Nanobody mutations against a DUF1659 protein

The target is a DUF1659 domain-containing protein from Heliobacteriaceae.

Target sequence: MAVSKSPISASLRLIAQTGTNAKGEPLFQNRDFKGLKPSATDDNVYAAAEALSGLMSIPVSRIARVDTNQLIEA

Starting nanobody, numbered sequentially along the chain: QLQLVETGGGLVKPGGSLRLSCVVSGFTYSNHFDAWVRQAPGKELEWVSSIFPSIGLTYYEDSVKGRFTISTDNAKNTLYLQMSSLKPEDTAVYYCARQGLGITASAPRYGHWGQGTQVTVSS

Computed backbone of the complex, before any changes:
């Protein structure tokens, strides 16, 4: 039995620190940008994320992408 | 050199529509994004929308989402902003911009603005 994955969607996730809790641990907020091409390279996604963070004045802590895939049986 | 020229502004009644155009000429980036920004009288510049062709993303500021559509025509090297359901709050000078992405330390990163086109939404 062979199972493969088929892309459904992708999103860019910007993760910004919004403060600290009472223990001094950082608190984070996600900002997601839907409609990312699943075939987009990580280099291009990262470059766009940096540009977006600058345009929006978001103090980005981490850049991530979220990919959703269908699993199908061949 | 990179040049951007905005057109399509004007006076329109609330609820009306306009399509802004931005013709881009000169320097060509290997990877870039395009943006529309606006400045209302006495206000700071506000990012309205952007398009990232290499990754397929478009972005809209929350106040314009569902009313404005950014697009491009690569054959004409032209960026568009289709504006509908216009409100008095959309009154501003609108600028287009193009900026390079993924540039190495040895390659300059360019931000460039046109001269702007006035959009006035008024009864």
């Amino acid at each position: 039995m062979a199972v493969s994955k088929s892309p459904i969607s992708a999103s860019l996730r910007l993760i910004a620190q919004t403060g600290t809790n009472a223990k001094g641990e950082p608190l984070f907020q996600n900002r997601d940008f839907k409609g990312l091409k699943p075939s987009a390279t990580d280099d291009n996604v990262y470059a766009a994320a940096e540009a977006l963070s600058g345009l929006m004045s978001i103090p980005v802590s981490r850049i991530a992408r979220v990919d959703t895939n269908q699993l199908i049986e061949a | 050199q990179l040049q951007l020229v905005e057109t399509g502004g004007g006076l329109v009644k609330p609820g009306g529509s306009l399509r802004l155009s931005c013709v881009v000429s000169g320097f060509t980036y290997s990877n870039h994004f395009d943006a529309w920004v606006r400045q209302a009288p006495g206000k700071e510049l506000e990012w309205v929308s952007s398009i990232f062709p290499s990754i397929g993303l478009t972005y809209y500021e929350d106040s314009v989402k569902g009313r404005f559509t950014i697009s491009t025509d690569n054959a004409k090297n032209t960026l568009y902003l289709q504006m509908s359901s216009l409100k008095p709050e959309d009154t501003a000078v609108y600028y287009c911009a193009r900026q390079g992405l993924g540039i190495t330390a040895s390659a300059p990163r360019y931000g460039h603005w046109g001269q702007g086109t006035q959009v006035t939404v008024s009864s």

All structures and binding effects here are computed, so they are plausible guesses and not measurements.

The first mutant is F33A in binder CDR1, where the phenylalanine rests against target A51 and L55. It is predicted to bind about as well as the starting design, which stays the reference. The alanine makes no lasting contact, and binder L101 loses target A47. The ring appears dispensable despite sitting at the interface.

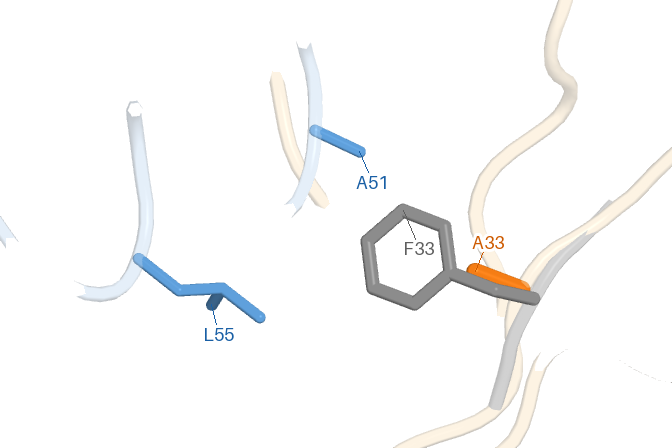
F33A beside target A51 and L55, with the old side chain gray, the new one orange and target residues blue. Here and below, any dashes link polar atoms that lie close in one sampled model; the discussion ignores those that don't recur across predictions.

S54F/I55V/G102V/A107P changes CDR2 and CDR3. Binder I55 nestles among target L36, A40, N44, V45 and A48 and forms a backbone hydrogen bond with K37. Binder S54 grazes target K37, A40 and N44, G102 grazes target A47, and A107 has no steady partner. Under these mutations, the modelled interface becomes stronger, and this is the new reference. V55 keeps the isoleucine's contacts, while binder N31 gains packing on target N44 and F52 on target A51. The fit may be closer, but no single mutation can be credited.

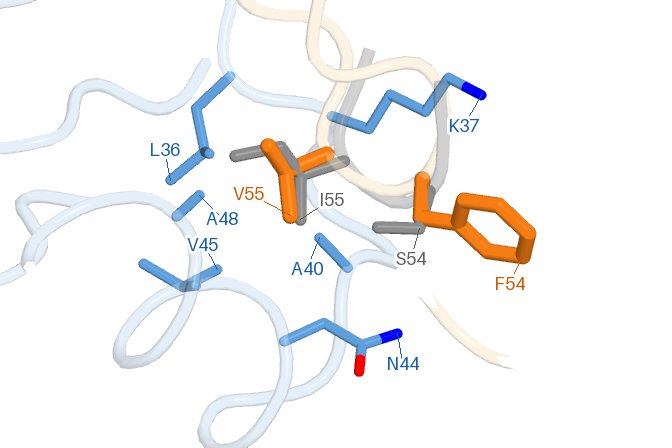
I55V and S54F with target L36, K37, A40, N44, V45 and A48.

P53A/V55Y/L57G/Y59R alters V55 and its CDR2 neighbors. Binder P53 makes a backbone hydrogen bond to target K37, L57 lies against target L12, F33 and L36, and Y59 against target F33, L52 and M56. For this mutant, predicted binding is far lower, and no reliable binding mode emerges. Crowding, lost packing and a charge on a nonpolar surface could all contribute.

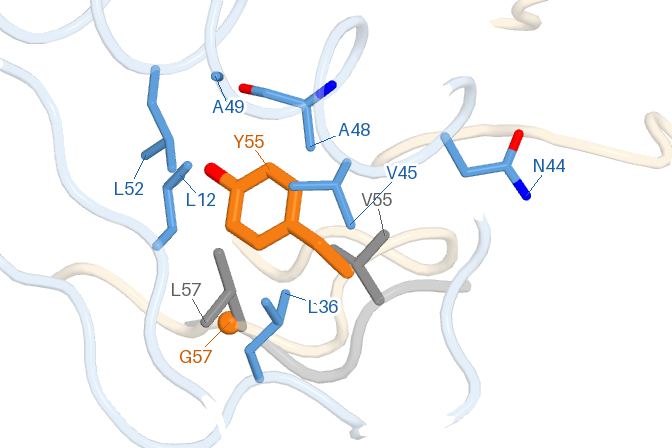
V55Y and L57G laid onto the reference pose, near target L12, L36, V45, A48 and L52.

Q99L replaces a CDR3 glutamine that has no stable target contact. What it does, basically, is boost predicted binding, so it joins the reference. The leucine makes no stable contact either, though binder Y59 gains target L55 and N31 loses its packing on target N44. The benefit is presumably indirect, perhaps through loop shape.

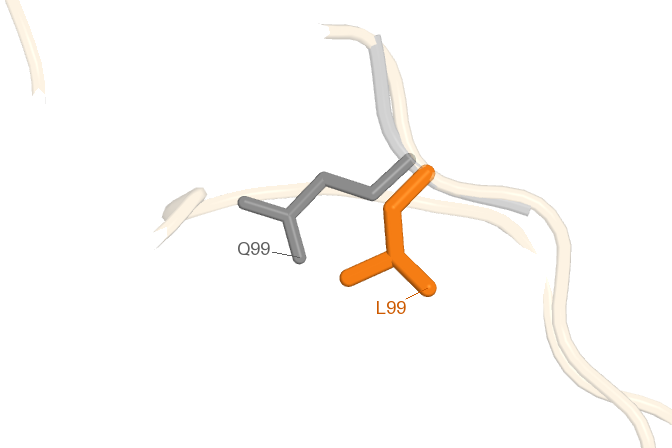
Q99L, with no target residue close enough to draw.

In F54N/G100R/G111A, binder F54 brushes target K37, A40 and N44, while neither CDR3 glycine engages the target. With these mutations, affinity is expected to decrease. The new residues add no contacts, and binder I103 loses target D43. Replacing the flexible glycines may disturb CDR3.

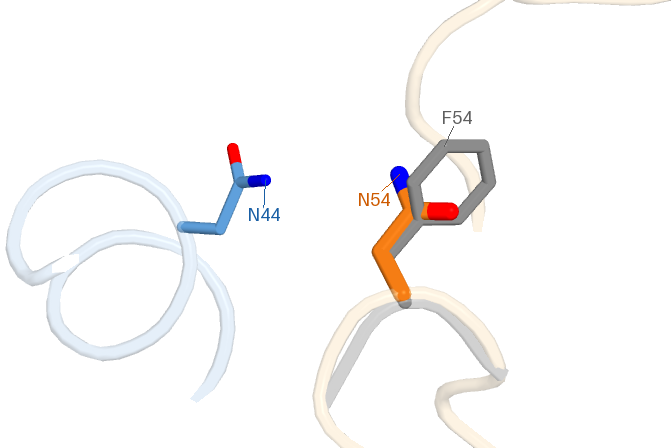
F54N beside target N44.

G111A alone changes one of those non-contacting glycines. Its computed effect on binding is detrimental. The alanine also stays off the target, so contacts do not explain the loss; the loop may need glycine's backbone freedom here.

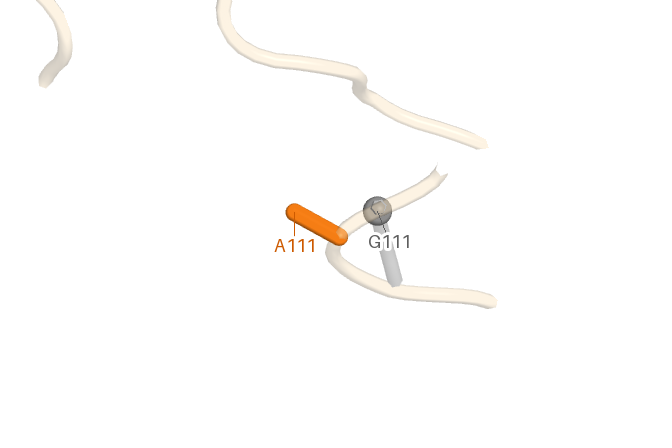
G111A, with no target residue within drawing range.

F52L/V55T/Y59F returns to CDR2. Binder F52 covers target A48, A51 and L52, V55 sits among target L36, A40, N44 and V45, and Y59 meets target L52, L55 and M56. This variant is predicted to bind far worse and cannot be placed with confidence. The changes look conservative, but they remove a ring, put a hydroxyl in a mostly nonpolar site and delete another hydroxyl, any of which may matter.

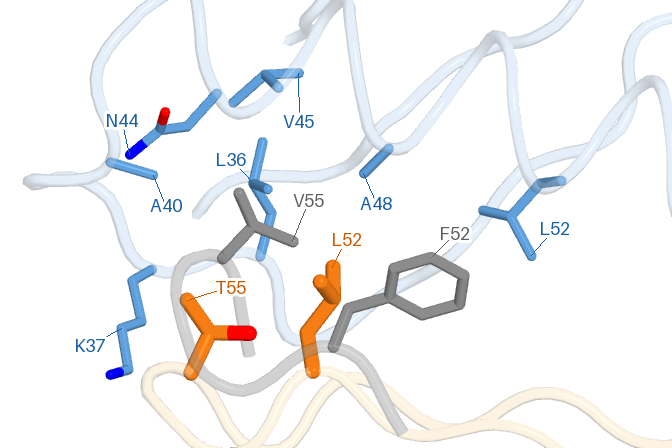
V55T and F52L laid onto the reference pose, near target L36, A40, V45, A48 and L52.

V55W/G56Q/P107T/P108N replaces the enclosed V55 together with binder G56, which skims target G35 and K37, P108, which skims target A51, and P107, which has no steady partner. Under these mutations, the predicted interface becomes much weaker, with no trustworthy pose. Tryptophan is probably too large for the valine's site, though losing the glycine and prolines could also reshape both loops.

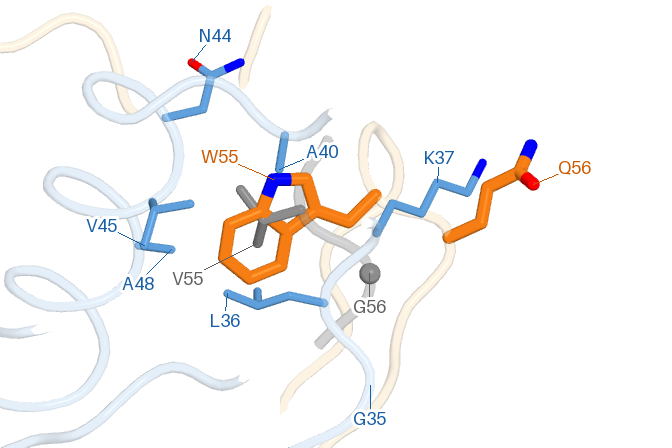
V55W and G56Q with target G35, L36, K37, A40, N44, V45 and A48.

F54N alone removes the CDR2 ring that lightly touches target K37, A40 and N44. For F54N, predicted binding is steady, and the reference is unchanged. Asparagine makes the same faint contacts, suggesting a tolerant position and pointing to the glycine mutations as the problem in F54N/G100R/G111A.

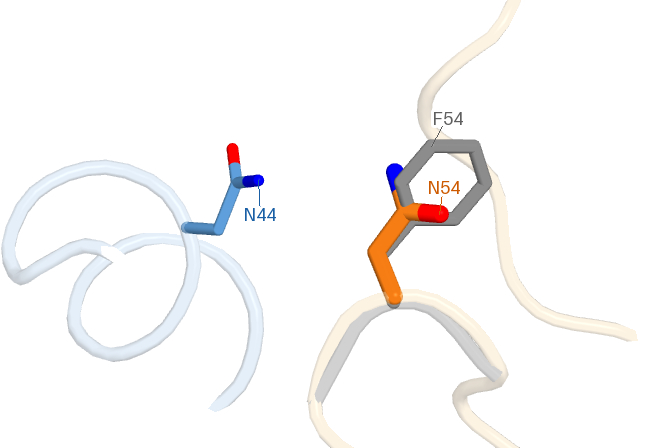
F54N next to target N44.

N31S/G56K/I103R involves all three CDRs. Binder N31 hydrogen-bonds to target N44, G56 skims target G35 and K37, and I103 leans on target D43. What the combination does is sharply reduce predicted binding. R103 forms a salt bridge with target D43 and K56 packs against target K37, but S31 only grazes target N44, and binder P53 loses its bond to K37. The new charge pair apparently cannot make up for the lost hydrogen bonds.

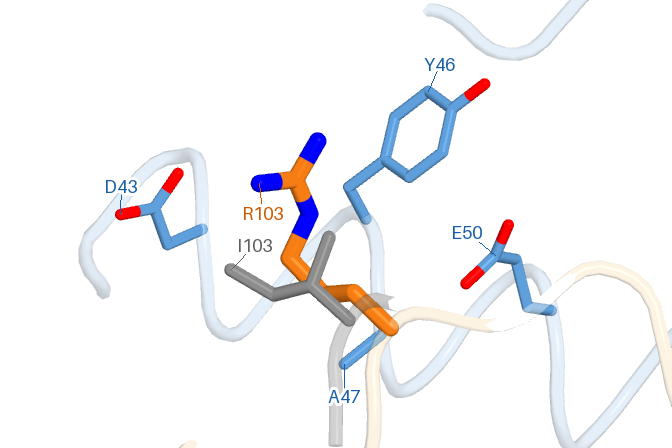
I103R with target D43, Y46, A47 and E50.

In F33M/F54N/T104G, binder F33 rests on target A51, F54 brushes target K37, A40 and N44, and T104 in CDR3 has no lasting contact. With these mutations, affinity is expected to increase, and the mutant becomes the reference. The G104 backbone hydrogen-bonds to target E50, binder I103 gains target Y46, and N31 now bonds to the backbone of target N44. M33 and N54 make only light contact. A better-seated CDR3 is a plausible cause, although T104G is not tested alone.

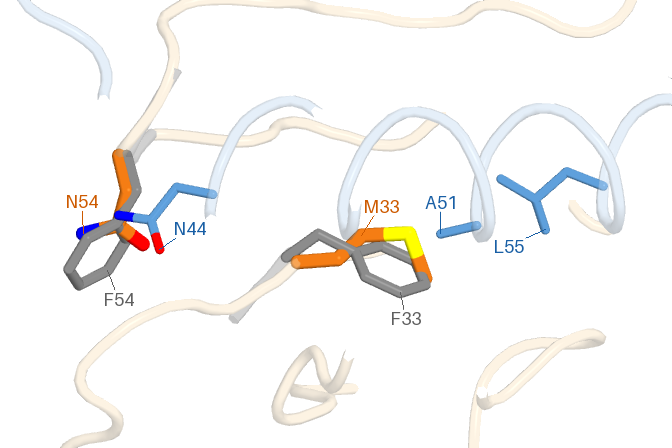
F54N and F33M with target N44, A51 and L55.

V55I/V102G/G104S changes binder V55 in its nonpolar site, V102, which grazes target A47 and E50, and G104, the partner of target E50. The computed effect on binding is unfavorable. I55 adds target A48, but S104 loses the E50 bond and binder I103 loses target D43 and Y46. The CDR3 losses probably outweigh the extra packing.

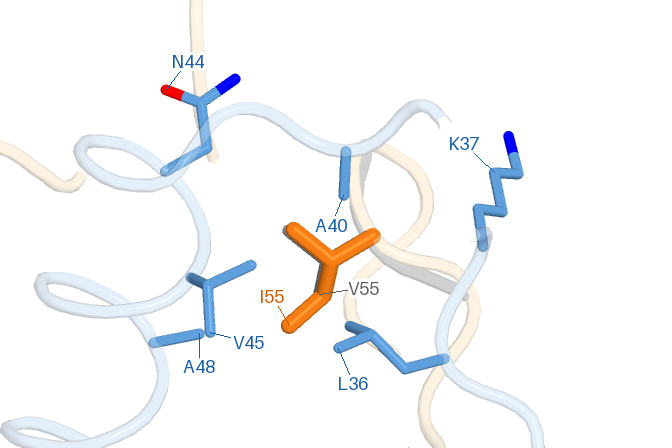
V55I among target L36, K37, A40, N44, V45 and A48.

V55H changes only the valine that fits against target L36, A40, N44 and V45 and pairs with the K37 backbone. The variant is predicted to bind far worse. Histidine holds no steady contact, the binder shifts, and its N31 loses its hold on target N44. Together with the tyrosine, threonine and tryptophan mutants, this suggests that the site needs a side chain both compact and nonpolar.

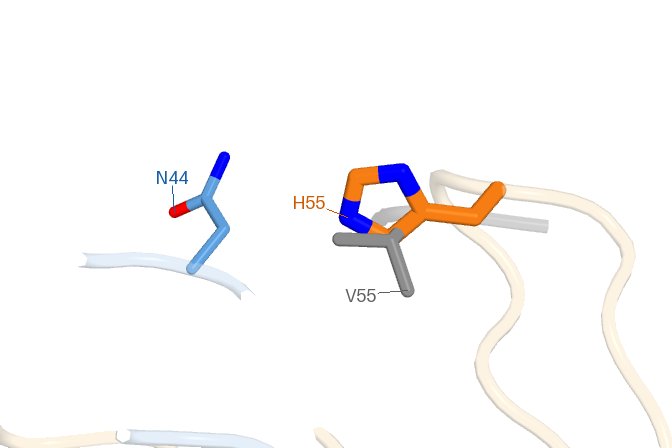
V55H near target N44, with the reference binder laid onto the mutant's pose.

In S30T/G56S/G104E, binder S30 in CDR1 grazes target N44, G56 skims target G35 and K37, and G104 bonds to target E50. Under these mutations, the modelled interface becomes weaker. E104 loses that bond, possibly through repulsion between the glutamates. S56 presses on target K37 while binder P53 loses its bond there, as in the G56K mutant, so a side chain at 56 may obstruct the backbone's approach.

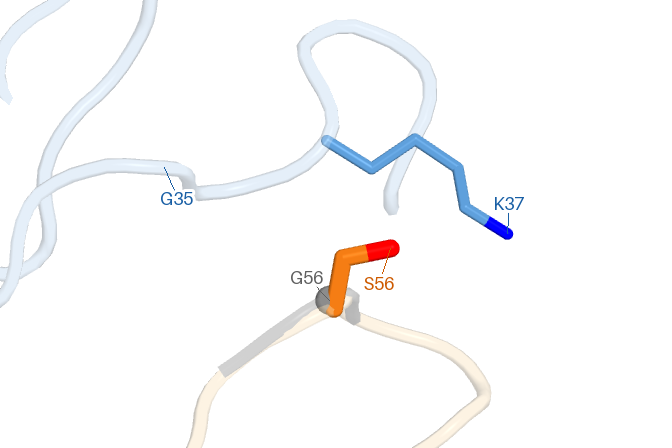
G56S beside target G35 and K37.

M33F/N54S/V55I/S106R restores three starting residues and adds a CDR3 arginine. Binder M33 lightly touches target A51 and L55, N54 brushes target K37, A40 and N44, V55 fills its usual site, and S106 has no steady partner. For this mutant, predicted binding is lower. The restored residues each gain packing, and R106 makes no stable contact. Binder N31 still bonds to target N44 but loses its packing there and its bond to the backbone, which may contribute, though the contacts give no clear explanation.

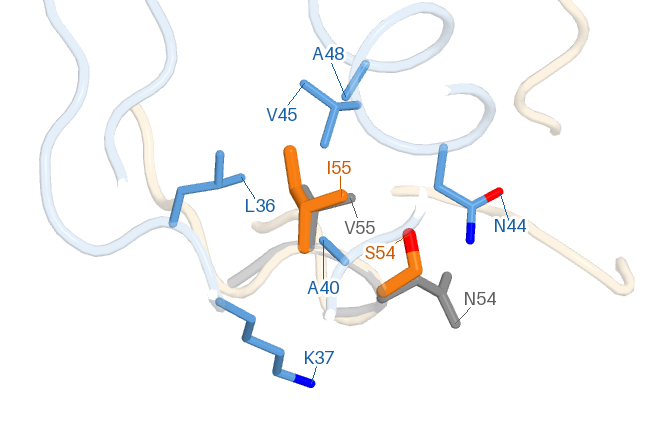
V55I and N54S with target L36, K37, A40, N44, V45 and A48.

M33Y/I103R/G104K replaces the lightly engaged binder M33, along with I103, which lies across target D43, Y46 and A47, and G104, bonded to target E50. What it does, basically, is reduce predicted binding. Y33 packs against target A51, R103 forms a salt bridge with target E50, and K104 keeps the backbone bond, so that bond does not require glycine. The cost may lie in lost packing, by binder 103 on target D43 and by N31 on target N44.

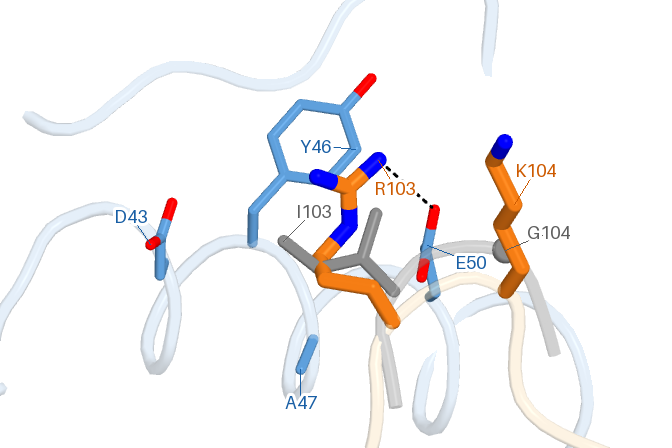
I103R and G104K with target D43, Y46, A47 and E50.

The best design is the last reference, which carries F33M/S54N/I55V/Q99L/G102V/T104G/A107P relative to the start. It is predicted to bind far better than the starting nanobody, with a confidently modelled interface.

Final sequence: QLQLVETGGGLVKPGGSLRLSCVVSGFTYSNHMDAWVRQAPGKELEWVSSIFPNVGLTYYEDSVKGRFTISTDNAKNTLYLQMSSLKPEDTAVYYCARLGLVIGASPPRYGHWGQGTQVTVSS

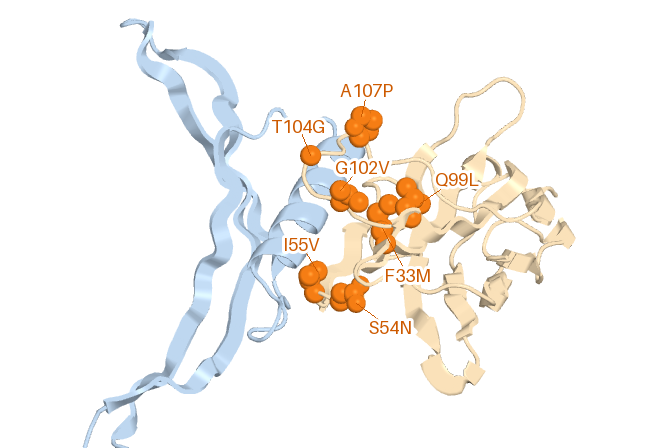
The final complex, with the target pale blue, the binder pale orange and side chains that differ from the start as orange spheres.

The predictions favor a binder anchored by a hydrophobic CDR2. Position 55 suits valine or isoleucine against target L36, A40, N44 and V45, with the backbones of binder 53 and 55 bonding to target K37. Binder L57 covers target L12, F33 and L36, while the binder's aromatic W47, F52 and Y59 cover the target helix from A48 to M56. Around this core, they favor binder N31 bonding to target N44, nonpolar L101 and I103 along the same helix, and G104 offering its backbone to target E50. Binder L99 and G111 are preferred without direct contact, and binder 33 and 54 are comparatively tolerant.

They disfavor histidine at binder 55 and alanine at 111. On the weaker evidence of combined mutations, they also disfavor other bulky or polar residues at 55, side chains at 56, thinning the CDR2 packing, and arginine at 103, even when it forms a salt bridge.